Interviewer: How does a nanobody grip a site that mixes greasy side chains, exposed loop backbone and acidic groups? The target is the bacterial mannitol-specific phosphotransferase enzyme IIA component.

Target: MENIRIGLSSVSKEDAIRMAGQILVDSGYAGVEYIDAMLQREADLSTYIGNGTAIPHGVSEAKKAIIKTGICILQFPDGIDYGDEKVYLMIGIAGVGNEHLLILSNLAEILEDESKVLDLRTTTDIDFVYKQFTNQ

Starting nanobody: QVQLVESGGGMVQPGGSLRLSCAASGFDVILANMSWVRRAPGKGPEWVSTIRPLGGGTNYADSVKGRFTISRDNAKNTLYLQMNSLKPEDTALYYCAAGSGSSGPTHWGQGTQVTVSS

Co-folded model of the target and the binder:
Amino acid sequence: MENIRIGLSSVSKEDAIRMAGQILVDSGYAGVEYIDAMLQREADLSTYIGNGTAIPHGVSEAKKAIIKTGICILQFPDGIDYGDEKVYLMIGIAGVGNEHLLILSNLAEILEDESKVLDLRTTTDIDFVYKQFTNQ
Amino acid sequence: QVQLVESGGGMVQPGGSLRLSCAASGFDVILANMSWVRRAPGKGPEWVSTIRPLGGGTNYADSVKGRFTISRDNAKNTLYLQMNSLKPEDTALYYCAAGSGSSGPTHWGQGTQVTVSS
């Protein structure tokens, strides 16, 4: 699926967020202005959530740029620098309304499992990644 | 912009209870480290409690364990601190804080005053 990128070469935090935002735009989830909203949100308050994982998304005021709810998944096996931390799994989020909260709840179940997060950070099997983030 | 607005402070007798609220805007509270920090008269800041993003759990200072409960309401984007069995030593200005940097939280509210006295 085009919303998942595994085996990515390490880049700067900002370039990784731009990559995630561009995927959300190209997939029809958001307008191009959402990319800057994601960068602003990270600068305001980091989206690092632990276990080598970050969840970039736009500031709340940028919800008008969201066309429909969706996510993208980027895997950086060698990690990217997030200040004192490294991020290996980046999940870009464009979310509106009740669907936004449902996506966050589903992500919570996946991302709190440290062994599952380790598998997602290291796998070369894109179908495995698809199955973890699809509700089947 | 990130904003944090505390409320629910006031005067209460020893042994009483209060519930503090922190309305957040500019981010979703489920996605951030959220903390309560207090500053008693004549003292520096004292960490009280943290709730981690998603289901990452909660932690408390020893001085409040068993009496205070941190929680959040994701639909209202609000952080709470339930304070039971209050003591005069709990008298302080209570701040809601967000983020987790190398030097502690990166964003702070203006605080709400809690006074425990007869």

Designer: It has to cover nonpolar surface while giving buried polar groups partners to replace water. All structures here are computed, and each edit's effect is inferred from the predicted interface, not measured. Numbering is sequential along each chain, with no antibody scheme.

Interviewer: Does p.Leu31His + p.Thr106Asn reduce the binder's affinity for the target?

Designer: Yes, predicted affinity decreases. Binder Leu31, in CDR1, rests against target Ile55 and Leu104, while Thr106, in CDR3, only grazes target Leu45. The variant cannot be placed reliably. Polar histidine may suit that greasy patch poorly, but neither edit is isolated.

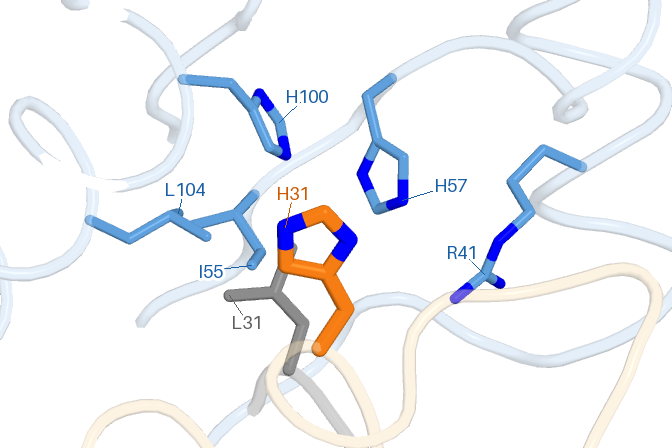
Binder p.Leu31His near target Ile55 and Leu104, with the old side chain gray, the new one orange and target residues blue. These views use one predicted model apiece and draw its polar contacts as dashes; only those that persist from model to model count as bonds in the text.

Interviewer: Does p.Gly55Arg make this binder stickier?

Designer: Yes, it is predicted to be stickier, and becomes the baseline. The CDR2 glycine hardly reaches target Glu112. Arginine forms salt bridges with target Glu109 and Glu112, plus a backbone hydrogen bond to the latter. Its long, positive side chain appears to complement this acidic helix face.

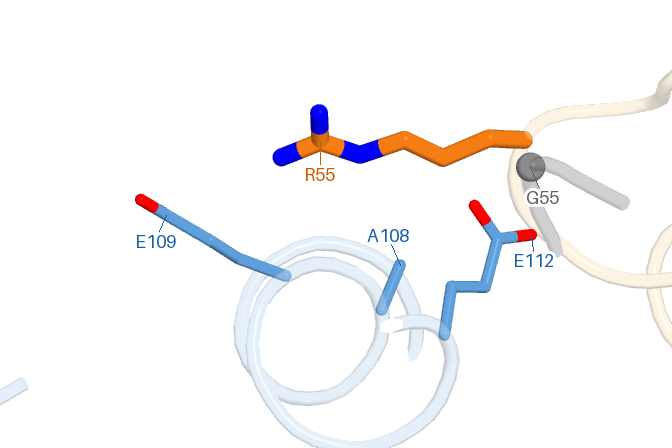
Binder p.Gly55Arg with target Ala108, Glu109 and Glu112.

Interviewer: Verdict on p.Arg55Gly + p.Thr106Ser?

Designer: Detrimental, by prediction. Both salt bridges disappear, as does binder His107's hydrogen bond to the target Asp44 backbone. Serine, like threonine, only skims target Leu45. Since arginine helps on its own, its removal is the likelier cause.

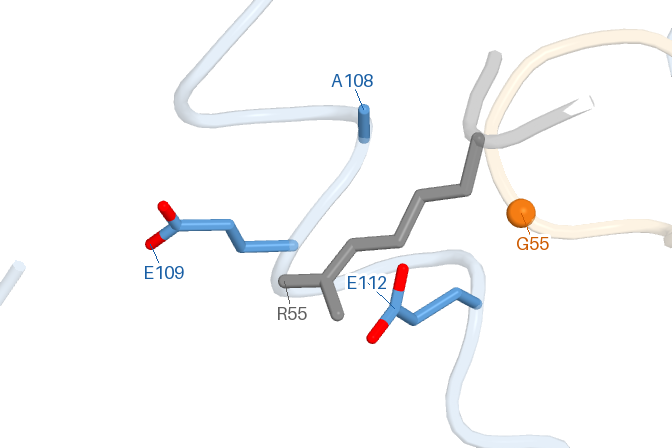
Binder p.Arg55Gly with target Ala108, Glu109 and Glu112.

Interviewer: I'm curious whether p.Gly101Ala leaves the target bound more firmly than the baseline does.

Designer: Yes, more firmly in the model, so it carries forward. This CDR3 glycine has no stable contact, whereas alanine nestles against target Tyr48 and Ile49 and makes a backbone-to-backbone hydrogen bond with Tyr48. Binder Ser102 also gains contact with target Tyr48 and Glu85. The methyl may both cover nonpolar surface and steady the loop.

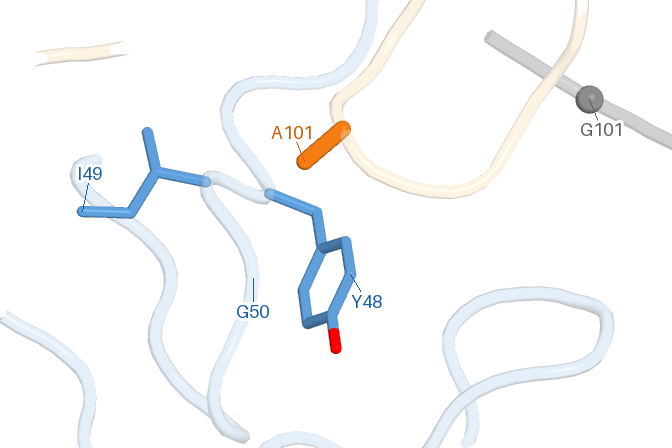
Binder p.Gly101Ala near target Tyr48 and Ile49, with the old binder laid onto the new pose.

Interviewer: Would p.Pro53Asn + p.Ala101Ile make the binder better?

Designer: Probably not; predicted binding looks unchanged, and the baseline stays. In CDR2, proline's packing against target Ile49 gives way to asparagine's hydrogen bond with that residue's backbone. Isoleucine covers target Tyr48, Ile49 and now Gly50, but loses the backbone bond to Tyr48. Gains and losses may cancel.

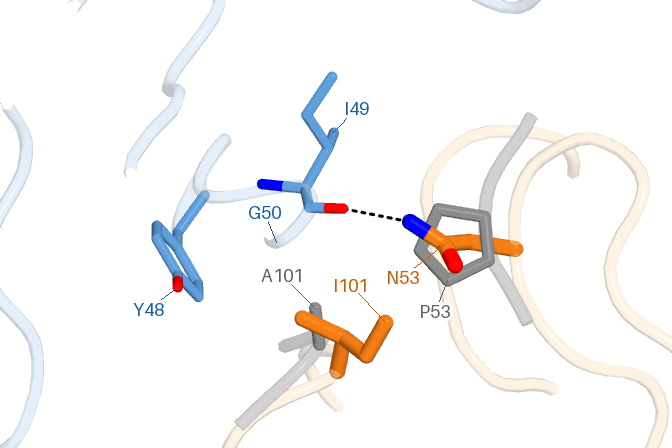
Binder p.Pro53Asn + p.Ala101Ile with target Tyr48, Ile49 and Gly50.

Interviewer: Is p.Gly99Ala likely to hurt the interaction?

Designer: No, the modelled interaction stays about the same, and the edit is not kept. Either residue at this CDR3 position merely brushes target Leu45, so the methyl seems to find little to cover.

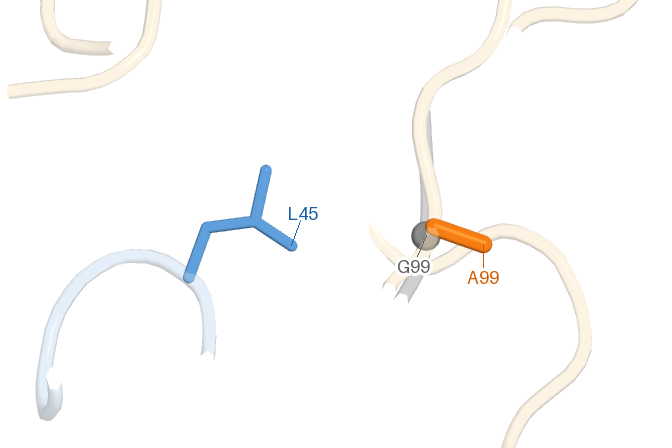
Binder p.Gly99Ala with target Leu45.

Interviewer: Does p.Ala32Trp + p.Ser100Tyr reduce affinity?

Designer: Yes, predicted affinity falls sharply. Binder Ala32, in CDR1, lightly touches target Leu45, and binder Ser100, in CDR3, skirts target Leu45, Ser46 and Tyr48. With both aromatics, no reliable complex emerges. There may be too little room, though either ring could be responsible.

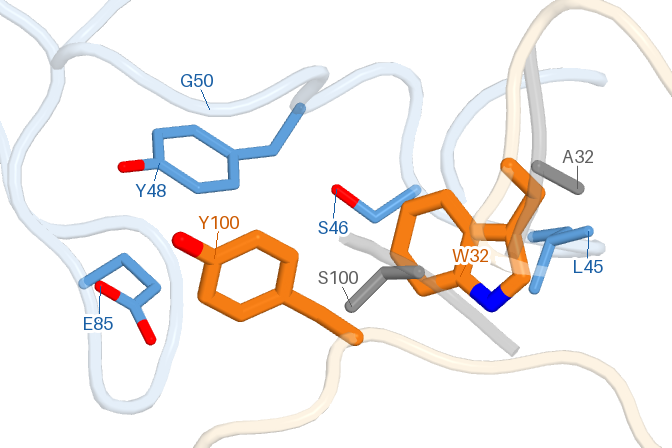
Binder p.Ala32Trp + p.Ser100Tyr with target Leu45, Ser46 and Tyr48.

Interviewer: Does p.Pro53Asn + p.Ser102Gly make the binder stickier?

Designer: Yes, stickier by prediction, and both edits join the baseline. Asparagine again trades proline's packing for a hydrogen bond to the target Ile49 backbone. Glycine gives up serine's packing against target Tyr48 and Glu85, while binder Ser100 settles against target Ser46 and binder Leu31 shifts from target Ile49 to Ile55. Glycine may let CDR3 relax, but the credit belongs to the pair.

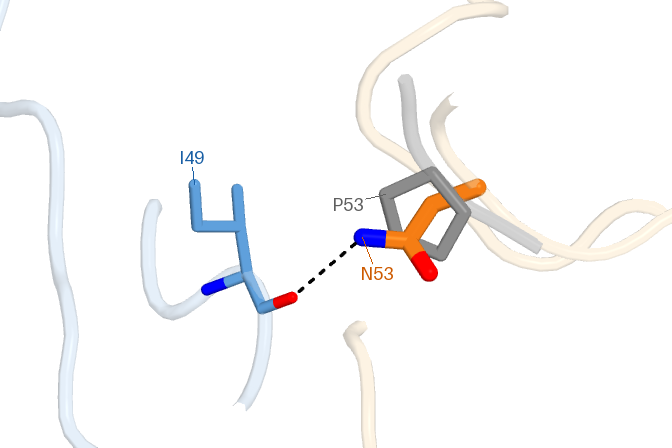
Binder p.Pro53Asn with target Ile49.

Interviewer: Verdict on p.Asn53Gln + p.Ser100Thr?

Designer: Detrimental in the model. Glutamine keeps the bond to the target Ile49 backbone and adds packing there. Threonine retains target Ser46 and also reaches Leu45. These added contacts don't explain the decline.

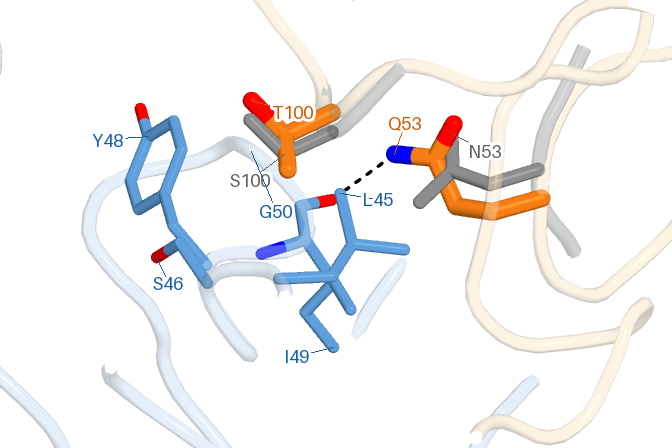
Binder p.Asn53Gln + p.Ser100Thr with target Leu45, Ser46 and Ile49.

Interviewer: Does p.Leu31Phe + p.Gly102Ser hold the target more firmly than the baseline?

Designer: No, less firmly, as computed. Phenylalanine keeps leucine's partners, target Ile55 and Leu104, and adds Ile49. Serine regains target Tyr48 and Glu85, while binder framework residue Val2 loses target Asp44. The ring may fit less comfortably, or the loop may miss glycine's flexibility.

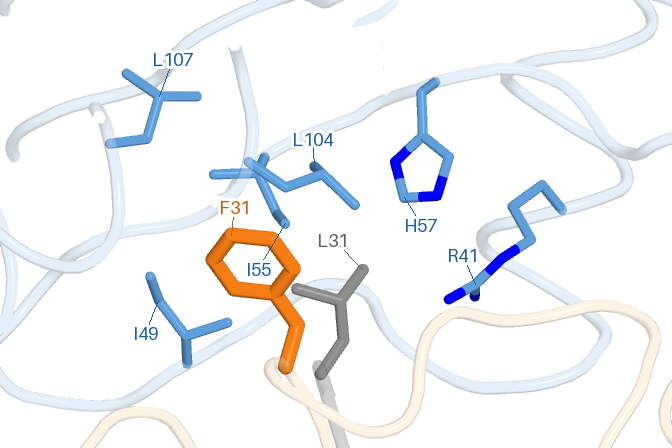
Binder p.Leu31Phe with target Ile49, Ile55 and Leu104.

Interviewer: Would p.Leu31Phe + p.Leu54Val make the binder better?

Designer: Probably not; the prediction looks worse. Phenylalanine still meets target Ile55 and Leu104. In CDR2, Leu54 spans target Ile49, Ala108 and Glu112, but the shorter valine misses Glu112. Binder Asp28 also loses its packing against target Leu104. Both phenylalanine variants fare worse, though each carries a second edit.

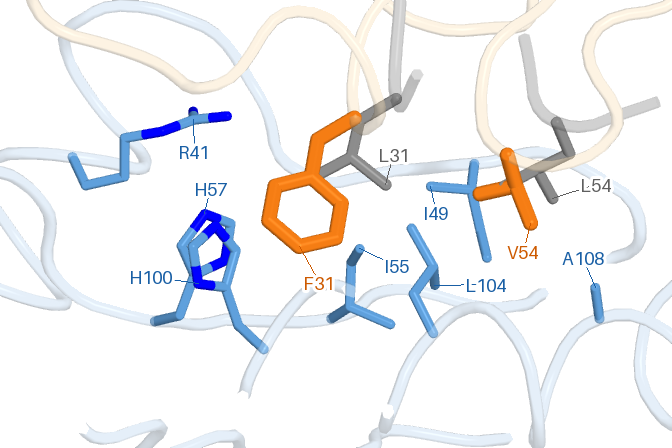
Binder p.Leu31Phe + p.Leu54Val with target Ile49, Ile55, Leu104 and Ala108.

Interviewer: Is p.Asp28Ser likely to hurt the interaction?

Designer: Yes, it is expected to hurt. This CDR1 aspartate hydrogen-bonds to target His100 and leans on Leu104, whereas serine scarcely reaches either. The carboxylate's greater reach and strength as an acceptor probably suit the histidine.

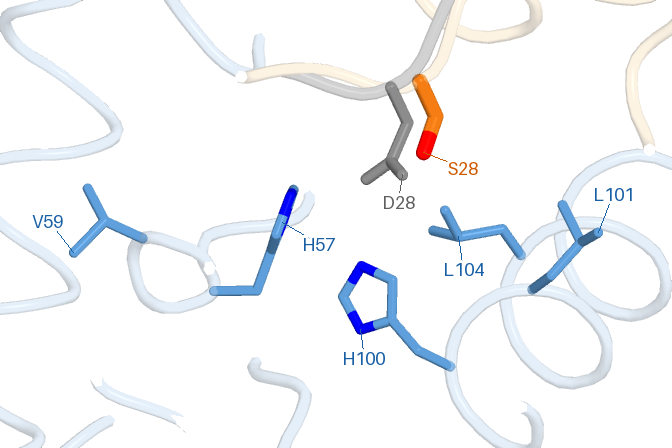
Binder p.Asp28Ser with target His100 and Leu104.

Interviewer: Does p.Ser100Val + p.Ala101Gln reduce affinity?

Designer: Yes, modelled affinity decreases. Valine adds target Leu45 to serine's contact with Ser46, and glutamine adds target Gly50 to alanine's Tyr48 and Ile49. Contacts alone don't explain the drop, though small residues may let CDR3 sit more easily against this loop.

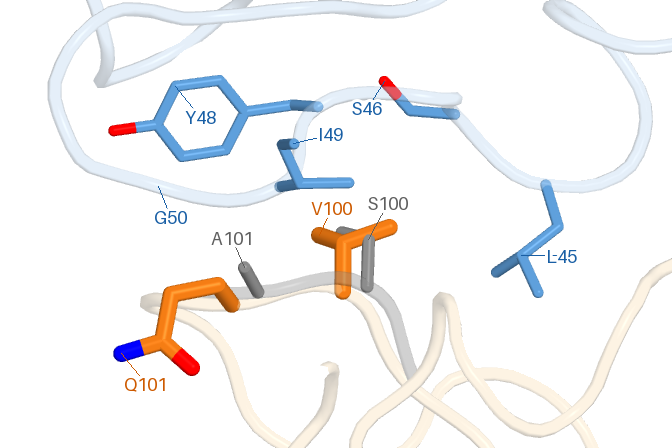
Binder p.Ser100Val + p.Ala101Gln with target Leu45, Ser46, Tyr48, Ile49 and Gly50.

Interviewer: Does p.Asn53Gln alone make the binder stickier?

Designer: No, it is predicted to be less sticky. The hydrogen bond to the target Ile49 backbone survives, with added packing, so no lost contact accounts for it. The extra methylene may make the same bond costlier to form. This edit could also explain the earlier decline with p.Ser100Thr.

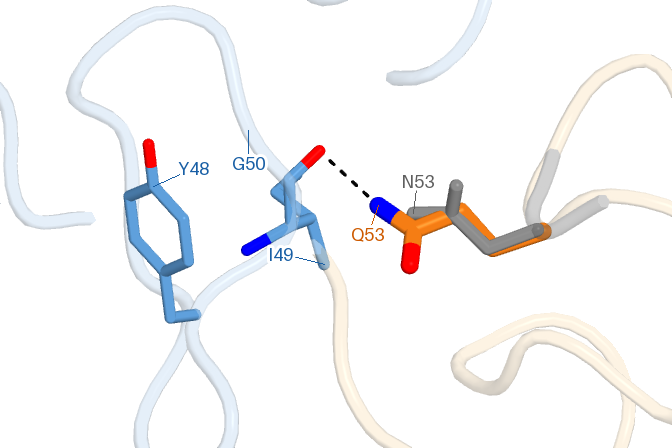
Binder p.Asn53Gln with target Tyr48, Ile49 and Gly50.

Interviewer: Verdict on p.Thr106Tyr?

Designer: Neutral, by prediction, so threonine stays. It only grazes target Leu45, and tyrosine finds no lasting partner. Binder Ser103 gains a hydrogen bond to target Asp84, while binder His107 loses its packing against target Leu45. The position appears peripheral.

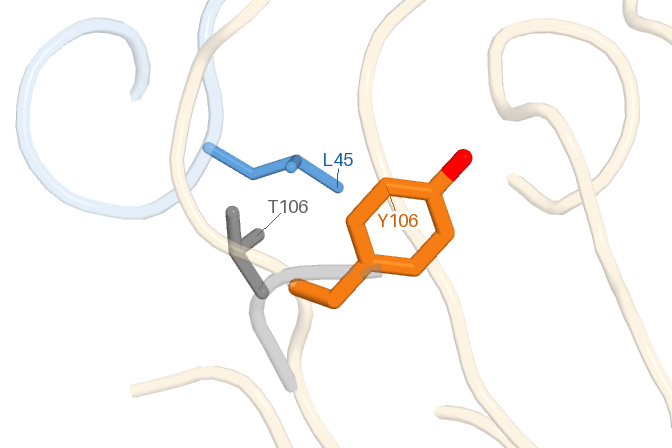
Binder p.Thr106Tyr with target Leu45.

Interviewer: Does p.Asn53Gln + p.Arg55Lys leave the target bound more firmly?

Designer: No, less firmly in the model. Glutamine again bonds to and lies against target Ile49. Lysine keeps the packing and backbone hydrogen bond with target Glu112, but loses the baseline's salt bridge there and its contact with Glu109. Arginine's broad guanidinium may fit better, but glutamine is unfavorable alone, so lysine's share is uncertain.

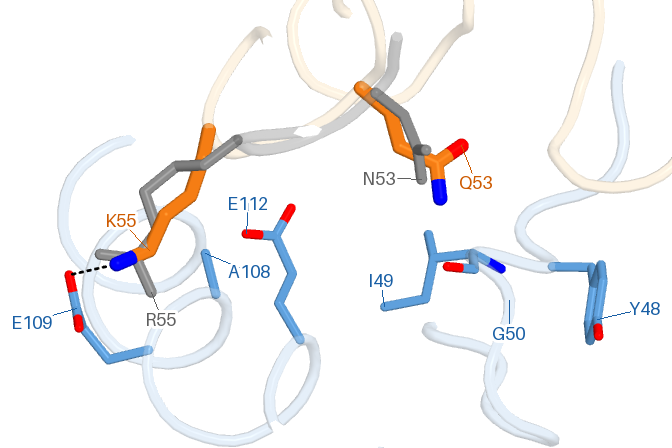
Binder p.Asn53Gln + p.Arg55Lys with target Ile49, Glu109 and Glu112.

Interviewer: Which design comes out best overall?

Designer: The one carrying p.Pro53Asn + p.Gly55Arg + p.Gly101Ala + p.Ser102Gly. It is predicted to bind far better than the start, with a confidently modelled interface.

Final nanobody: QVQLVESGGGMVQPGGSLRLSCAASGFDVILANMSWVRRAPGKGPEWVSTIRNLRGGTNYADSVKGRFTISRDNAKNTLYLQMNSLKPEDTALYYCAAGSAGSGPTHWGQGTQVTVSS

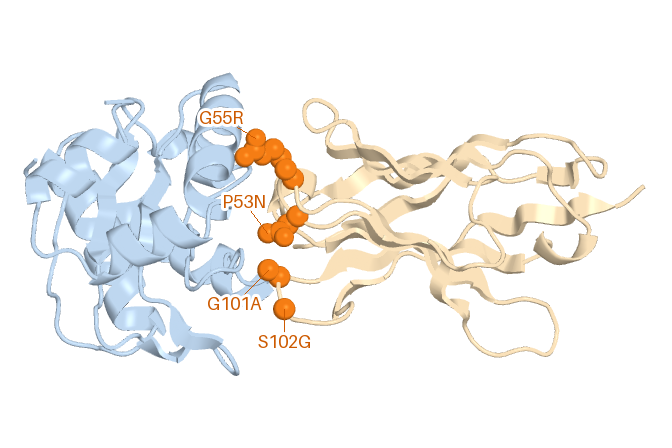
The final complex, with the target pale blue, the binder pale orange and side chains that differ from the start as orange spheres.

Interviewer: What does this target want from a binder?

Designer: In CDR1, the predictions favor Asp28 as a hydrogen-bond partner for target His100, and aliphatic Leu31 against target Ile55 and Leu104. In CDR2, they favor Asn53's short amide at the target Ile49 backbone, Leu54 spanning target Ile49 to Glu112, and positive Arg55 against target Glu109 and Glu112. In CDR3, they favor small residues: Ser100 and Ala101 along target Ser46, Tyr48 and Ile49, followed by binder Gly102. Binder Val2, Phe27 and His107 complete the interface around target Asp44 and Leu45, though no variant edits them.

On the binder, the predictions argue against serine at 28, glutamine at 53 and glycine at 55. Less certainly, because the edits come in pairs, they disfavor histidine or phenylalanine at 31, valine at 54, and added bulk at 32 and 100. Extra contacts along the target's loop often bring no predicted gain, so matching each side chain's length and chemistry to its partner appears to matter more than covering more surface.